Side-chain changes in a minibinder against a nematode cyclin domain

The site poses a problem of covering nonpolar side chains while accommodating the charges beside them. The target, a cyclin N-terminal domain-containing protein from Strongyloidea, presents leucines, phenylalanines and a proline on helices and loops, with acidic and basic groups close by. All structures and binding outcomes here come from computation, and none is measured.

Target sequence: MFAPAQVAKANLNETFAEKFPHIHLTYSKLRSIKRDIWQLAKECDVDEYTVAHSFVYFERVVVKGLISKHNRKLVAGVAFLVAVKLNDYKKPVIVKVLERAEEILRISRREMLSFELPLCSALQFDLFPPPHHVEPHLRKILFSVL

Starting binder, 64 residues: MITEKELEELIEKHPDSEELKKVVSKIMKDKAGIDLSDESISEIIKSPGGARAFKKLIKIEKNQ

Predicted complex (target, then binder):
């Protein structure tokens, strides 16, 4: 008999796979990446709203079917970098984000910088989502339910 | 190569111009290897804050 957490995880992954058959990642792996991004933000003193903002970008890329096992950390890391820049954080924070992302996400600074415009293009530069798109992610962060 | 100031002026004063579309297309091709259609470029410029986001994210250095 499976532990309740293992059964709940399998159920969520099955529901996600049924709704989004073109997406090549499990729901649990998507949640794990979001926790890594929240850890990155805390280490760089970036606010919860900016993290939630990046999750809007990340989920839009996921829904478009552009995410895979190979690019998931890069997509999430660059989505966060873009959100940090657009929420007007200064260069010392941006440099720290690049440095900490290399350790936490195991991606290179060069990869992140060269993927920035491709990510924005995939999002059609629609990078200022309305507050009601951001708020569900923000609530999950604030209530520690990532 | 266009400067950041020239890009800002095109975005602000000439948002529907063919010159701005050519500049956006060239930057995306040069920096990202992406060939954008005219319609995709128009969607970027017309989206809420799209041109502003594009400007914020582009590093334009002389002689690039």

Initially, the binder's helix 2 lies against target Leu117, Pro118 and Phe125, and helix 3 also reaches Phe125. Helix 4 spans the site, with binder Leu57 against target Val82, Lys85, Leu86 and Cys120. Each trial alters the best design so far, called the template, and is compared with it. All changes are in the binder.

Trial 1. p.Gly50Lys + p.Arg52Lys. In helix 4, Gly50 grazes target Phe125 and Arg52 rests on target Phe128. The variant is a better predicted binder and becomes the template. Lys50 lies against target Phe125 and Asp126 and hydrogen-bonds to the Gln124 backbone, while Lys52 keeps the Phe128 contact. Lysine's long chain plausibly covers surface that glycine cannot reach, though neither change is tested alone.

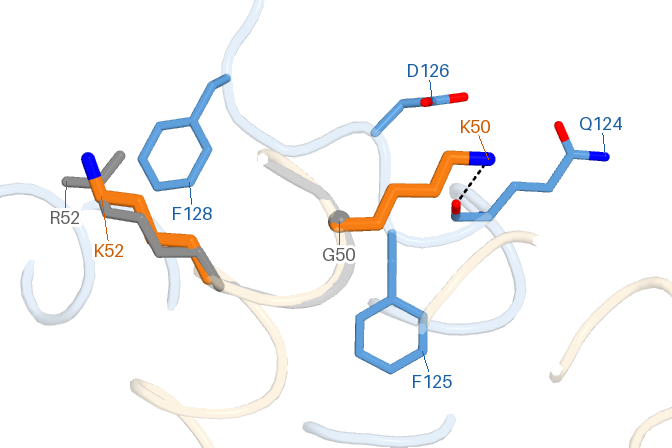
p.Gly50Lys and p.Arg52Lys near target Gln124, Phe125, Asp126 and Phe128, with old side chains gray, new ones orange and target residues blue. The close-ups each come from a single predicted structure, whose polar contacts are dashed; a bond that most other predictions lack is treated as absent in the text.

Trial 2. p.Lys31Phe + p.Ile34Met + p.Leu36Ser. Lys31 in helix 2 touches target Leu117; in the following loop, Ile34 meets target Pro118 and Leu36 brushes Ser121. Predicted binding is greatly reduced, and the template stays. No reliable complex emerges to explain this. An aromatic ring may crowd the interface, or serine may weaken the loop's nonpolar support.

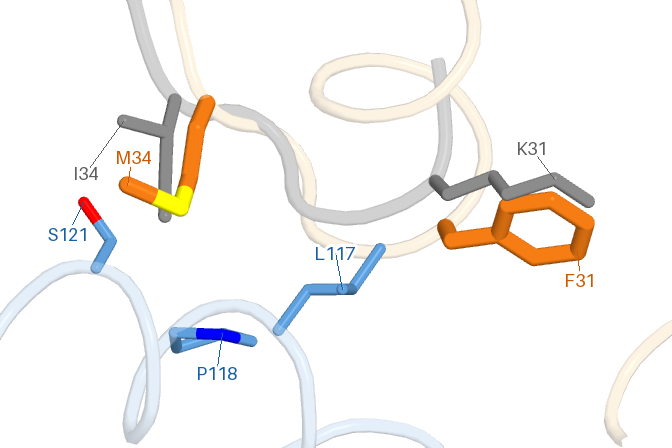
p.Ile34Met and p.Lys31Phe beside target Leu117, Pro118 and Ser121.

Trial 3. p.Ile44Leu + p.Phe54Tyr. Ile44 in helix 3 and Phe54 in helix 4 both contact target Phe125. The calculation strongly disfavors the pair, which is dropped. The binder's placement becomes uncertain. Although both changes are conservative, shifted branching or an added hydroxyl could disturb a close nonpolar fit around the target ring.

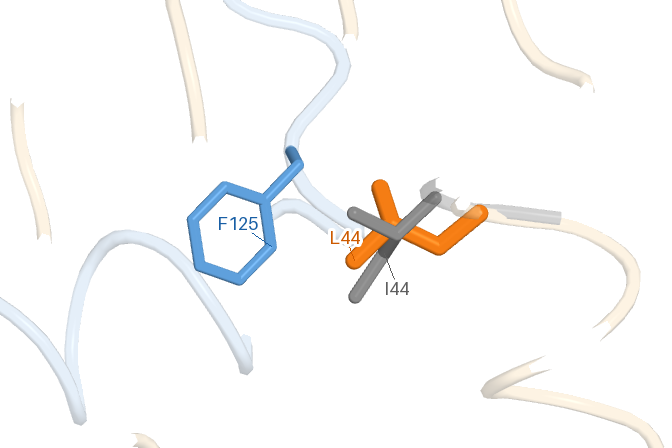
p.Ile44Leu overlaid on the template's pose, with target Phe125.

Trial 4. p.Ile34Val. The loop residue Ile34 sits against target Pro118. With valine, the design is predicted to bind more tightly, and the change is kept. Val34 only skims target Ser121. Elsewhere, binder Ala53 recovers a contact with target Phe128, and Lys50 loses its hydrogen bond to the Gln124 backbone. Removing one carbon may let the binder settle differently, but the contacts offer no clear explanation.

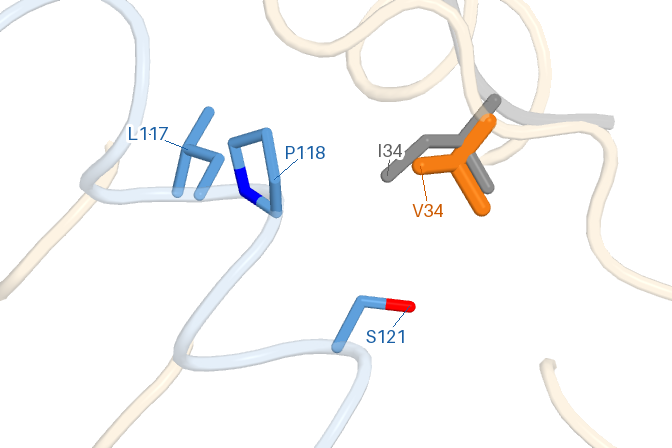
p.Ile34Val with target Leu117, Pro118 and Ser121.

Trial 5. p.Lys31Tyr + p.Lys50Ile + p.Ile58Gly. Lys31 and the helix 4 residue Ile58 both touch target Leu117, while Lys50 covers target Phe125 and Asp126. This is a much poorer predicted binder and is discarded. It has no dependable docked arrangement. Glycine removes a nonpolar side chain and tends to destabilize helices, one possible cause among the three changes.

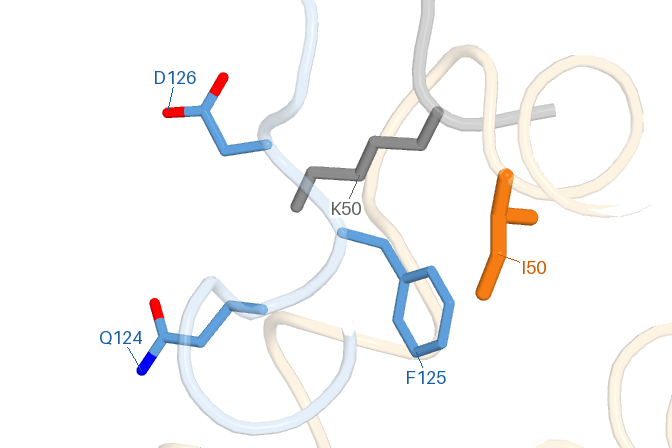
p.Lys50Ile near target Gln124, Phe125 and Asp126.

Trial 6. p.Lys56Val. Lys56 in helix 4 lies along target Leu86, hydrogen-bonds to its backbone and forms a salt bridge with target Asp88. The variant is predicted to bind more weakly, so lysine stays. Val56 still touches Leu86 but makes neither polar interaction. Binder Leu57 loses target Lys85 and Leu86, Ala53 trades Phe128 for Leu86, and Lys50 regains its hydrogen bond. Lysine's reach and charge probably anchor this side of the helix.

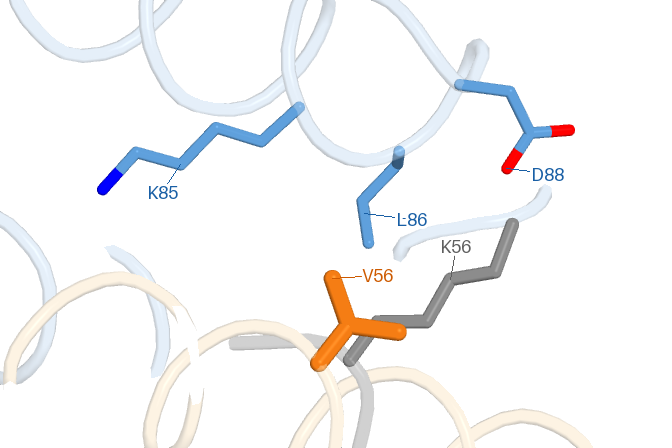
p.Lys56Val beside target Lys85, Leu86 and Asp88.

Trial 7. p.Lys52Met + p.Lys56Arg + p.Ile58Tyr. Along helix 4, Lys52 meets target Phe128, Lys56 engages Leu86 and Asp88, and Ile58 touches Leu117. The calculation disfavors this set by a wide margin, leaving the template in place. The model cannot position the binder with confidence. Arginine preserves the charge at 56, so extra bulk there or at 58 is a possible cause.

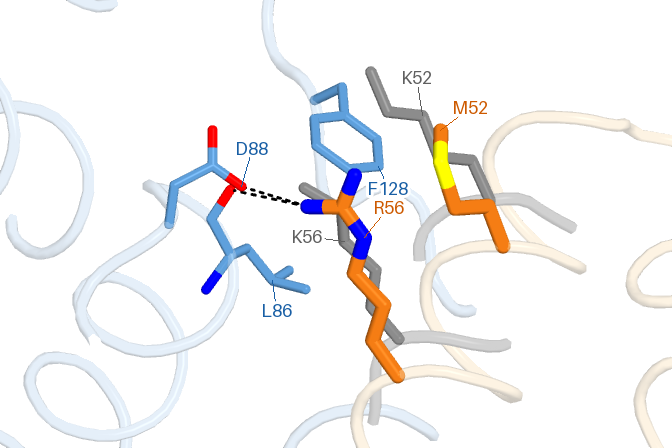
p.Lys56Arg and p.Lys52Met with target Leu86, Asp88 and Phe128.

Trial 8. p.Ser37Thr + p.Glu61Lys. Neither Ser37, in a loop, nor Glu61, in helix 4, has a persistent target contact. Predicted binding is essentially unchanged, and the pair is not adopted. Thr37 makes no lasting contact either. Lys61 forms a salt bridge with target Glu116, hydrogen-bonds to the Leu113 backbone and touches Leu117. Binder Ile60 also reaches target Lys85, and Lys50 recovers its hydrogen bond. Why these additions bring no net gain is unclear.

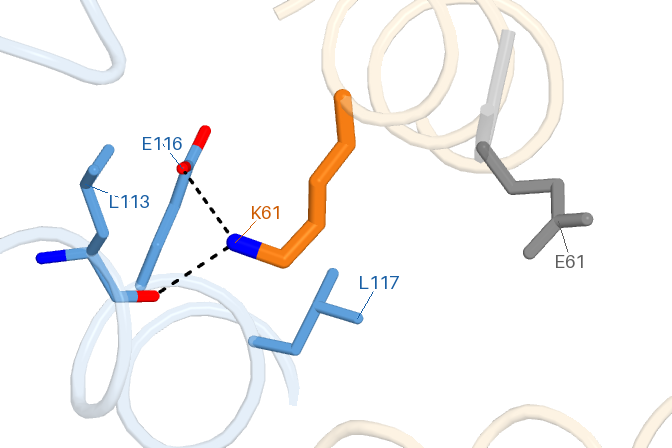
p.Glu61Lys near target Leu113, Glu116 and Leu117, with the old binder overlaid on the new pose.

Trial 9. p.Ala32Glu + p.Phe54Trp + p.Gln64Leu. Ala32 in helix 2 nestles against target Leu117 and Pro118, Phe54 meets Phe125, and the terminal Gln64 grazes target Lys91. The design is predicted to bind far worse and is set aside. No trustworthy pose is obtained. Glutamate would bring charge against nonpolar surface, and tryptophan needs more room than phenylalanine; either could be responsible.

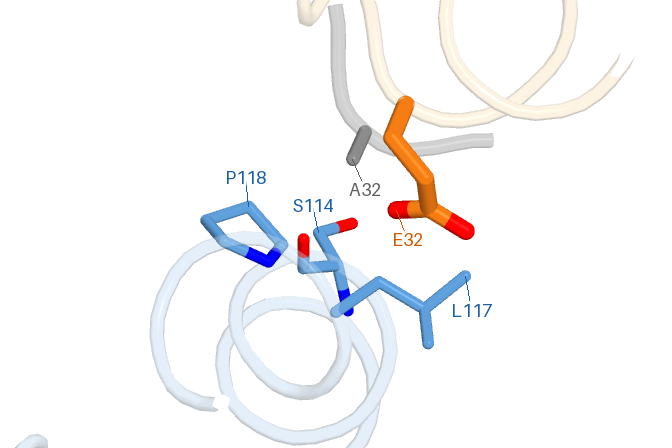
p.Ala32Glu overlaid on the template's pose, with target Ser114, Leu117 and Pro118.

Trial 10. p.His14Glu + p.Lys50Val + p.Lys52Arg. The loop residue His14 has no regular target contact, Lys50 lies on target Phe125 and Asp126, and Lys52 on Phe128. Predicted binding is sharply reduced, and the template is retained. The complex is too uncertain to read. Arg52 is compatible with docking in the starting design, which shifts suspicion toward valine, a poor helix former, or an indirect effect of Glu14.

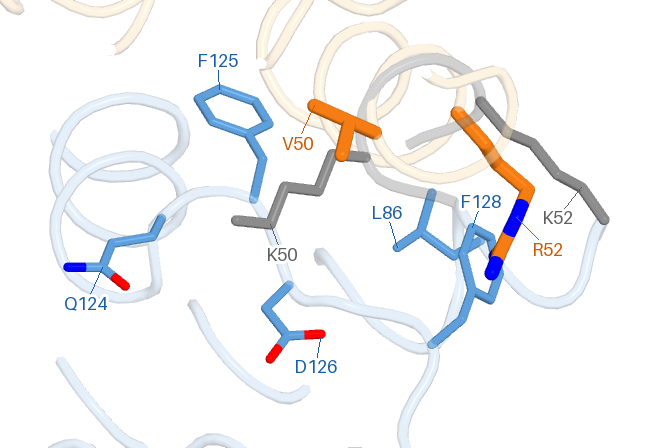
p.Lys50Val and p.Lys52Arg overlaid on the template's pose, near target Gln124, Phe125, Asp126 and Phe128.

Trial 11. p.Met28Trp + p.Lys50Leu. Met28 in helix 2 bridges target Leu117 and Phe125, and Lys50 contacts Phe125 and Asp126. The result is a far poorer predicted binder, so neither change is kept. Its docking is unresolved. A rigid indole may not fit where flexible methionine does, and leucine gives up a positive charge beside the target's aspartate.

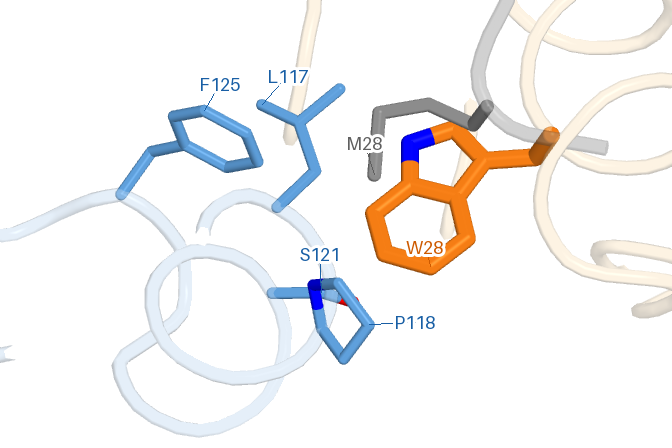
p.Met28Trp overlaid on the template's pose, among target Leu117, Pro118, Ser121 and Phe125.

Trial 12. p.Met28Leu + p.Ala53Gly. Met28 touches target Leu117 and Phe125, while Ala53 in helix 4 faces target Leu127 and Phe128. This variant is predicted to bind much more weakly and goes no further. No convincing bound structure appears. Leucine may lack methionine's reach, while glycine removes a contacting methyl group and may loosen the helix.

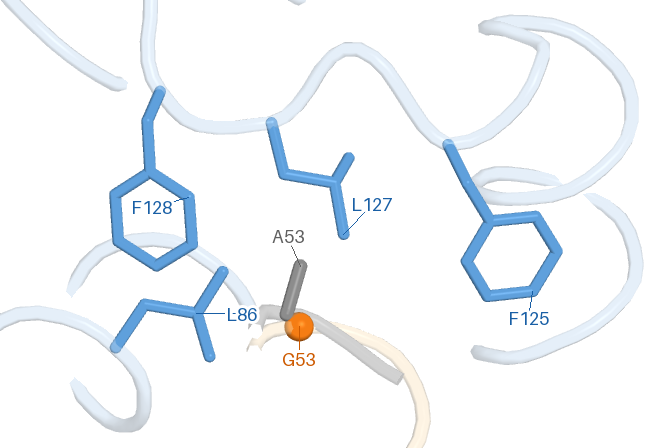
p.Ala53Gly with target Leu86, Phe125, Leu127 and Phe128.

Trial 13. p.Lys50Glu + p.Phe54Asp. Both original residues touch target Phe125, and Lys50 also meets Asp126. The two acids are heavily disfavored by the calculation, and the template stands. The binder finds no well-defined position. Glu50 could repel the target's aspartate, and Asp54 replaces an aromatic contact with a charge that is costly to bury.

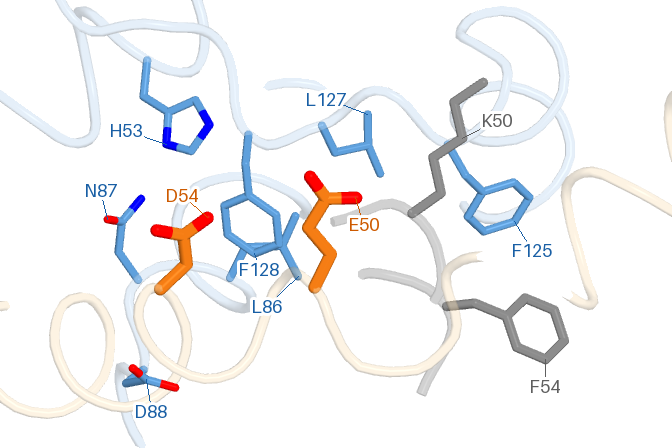
p.Phe54Asp and p.Lys50Glu overlaid on the template's pose, with target residues including Leu86, Asp88, Phe125 and Phe128.

Trial 14. p.Lys31Ile. Lys31 in helix 2 rests against target Leu117. The variant is predicted to bind worse and is not carried forward. Ile31 keeps that contact. Binder Val34 gains target Pro118 and Lys50 touches and hydrogen-bonds to Gln124, but Leu57 loses target Val82. Isoleucine's branch next to the backbone may shift the binder at the expense of helix 4.

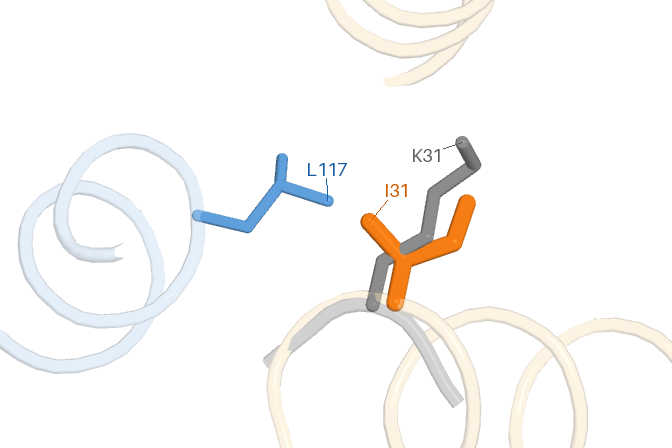
p.Lys31Ile beside target Leu117.

Trial 15. p.Lys31Leu + p.Ser47Asn + p.Lys62Ile. Lys31 contacts target Leu117, whereas Ser47 in a loop and Lys62 in helix 4 make no consistent target contact. Predicted binding is improved, and all three changes enter the template. Leu31 stays on Leu117, while Asn47 and Ile62 remain uninvolved. Binder Val34 now meets target Pro118, and Ile60 meets Lys85. Leucine suits a helix better than isoleucine and may fit this nonpolar surface well, but the other changes could contribute indirectly.

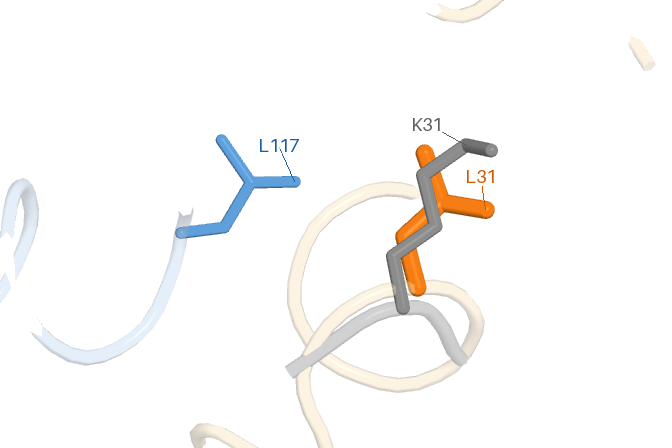
p.Lys31Leu beside target Leu117.

Trial 16. p.Ile45Val + p.Glu61Lys. Ile45 in helix 3 has no sustained target contact, and Glu61 in this template sits near the like charge of target Glu116. The calculation favors the variant, which becomes the template. Val45 makes no steady contact. Lys61 forms a salt bridge with Glu116, hydrogen-bonds to the target's Leu113 backbone and touches Leu117, though it also approaches the positive Lys85. Replacing repulsion with attraction plausibly helps. The same lysine brings no net gain in trial 8, so its value may depend on the template or the accompanying change.

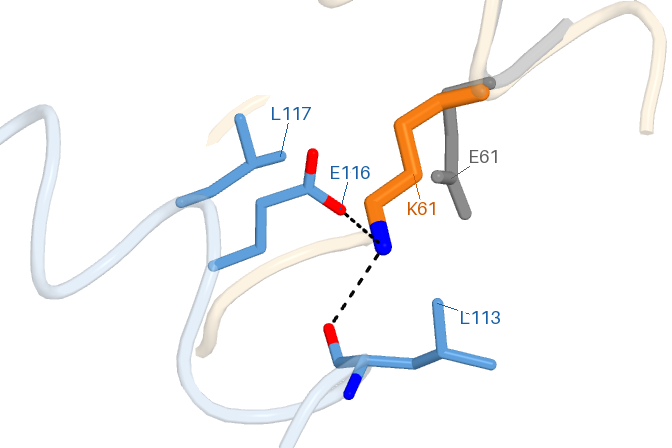
p.Glu61Lys near target Leu113, Glu116 and Leu117.

The best design overall comes from trial 16 and carries p.Lys31Leu + p.Ile34Val + p.Ile45Val + p.Ser47Asn + p.Gly50Lys + p.Arg52Lys + p.Glu61Lys + p.Lys62Ile. It is predicted to bind far better than the starting design, with a confidently modelled interface.

Final binder: MITEKELEELIEKHPDSEELKKVVSKIMKDLAGVDLSDESISEIVKNPGKAKAFKKLIKIKINQ

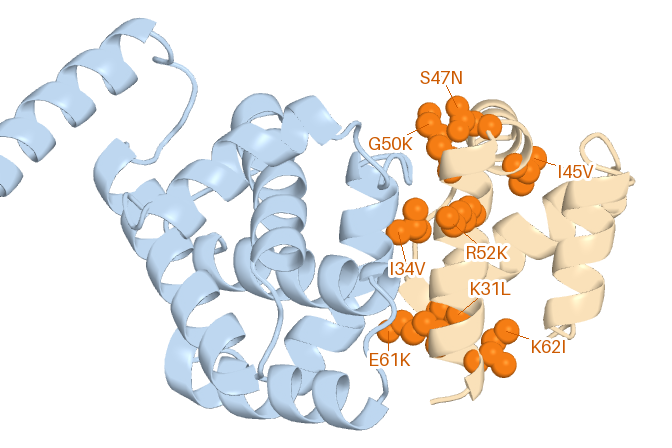
The whole final complex, with the target pale blue, the binder pale orange and side chains that differ from the start as orange spheres.

For this target, the predictions favor a closely fitted nonpolar center. Binder Met28, Leu31, Ala32, Val34 and Ile58 cover target Leu117 and Pro118, while Met28, Ile44 and Phe54 surround Phe125. Small Ala53 fits against Leu127 and Phe128, and Leu57 fills the patch around Val82, Leu86 and Cys120. Around this center, they favor long, positive side chains: binder Lys56 for target Asp88 and the Leu86 backbone, Lys50 beside Asp126, Lys52 over Phe128 and, depending on context, Lys61 for Glu116.

The clearest changes to avoid are valine at binder position 56 and isoleucine at 31, each disfavored on its own. Larger aromatics at 28, 31, 54 or 58, acids at 32, 50 or 54, branched nonpolar residues at 50, and glycine at 53 or 58 occur only in strongly disfavored combinations, so their individual costs remain uncertain. Even conservative swaps at 28, 44 and 54 fall in such combinations, suggesting that the predictions favor a precise shape over hydrophobicity alone.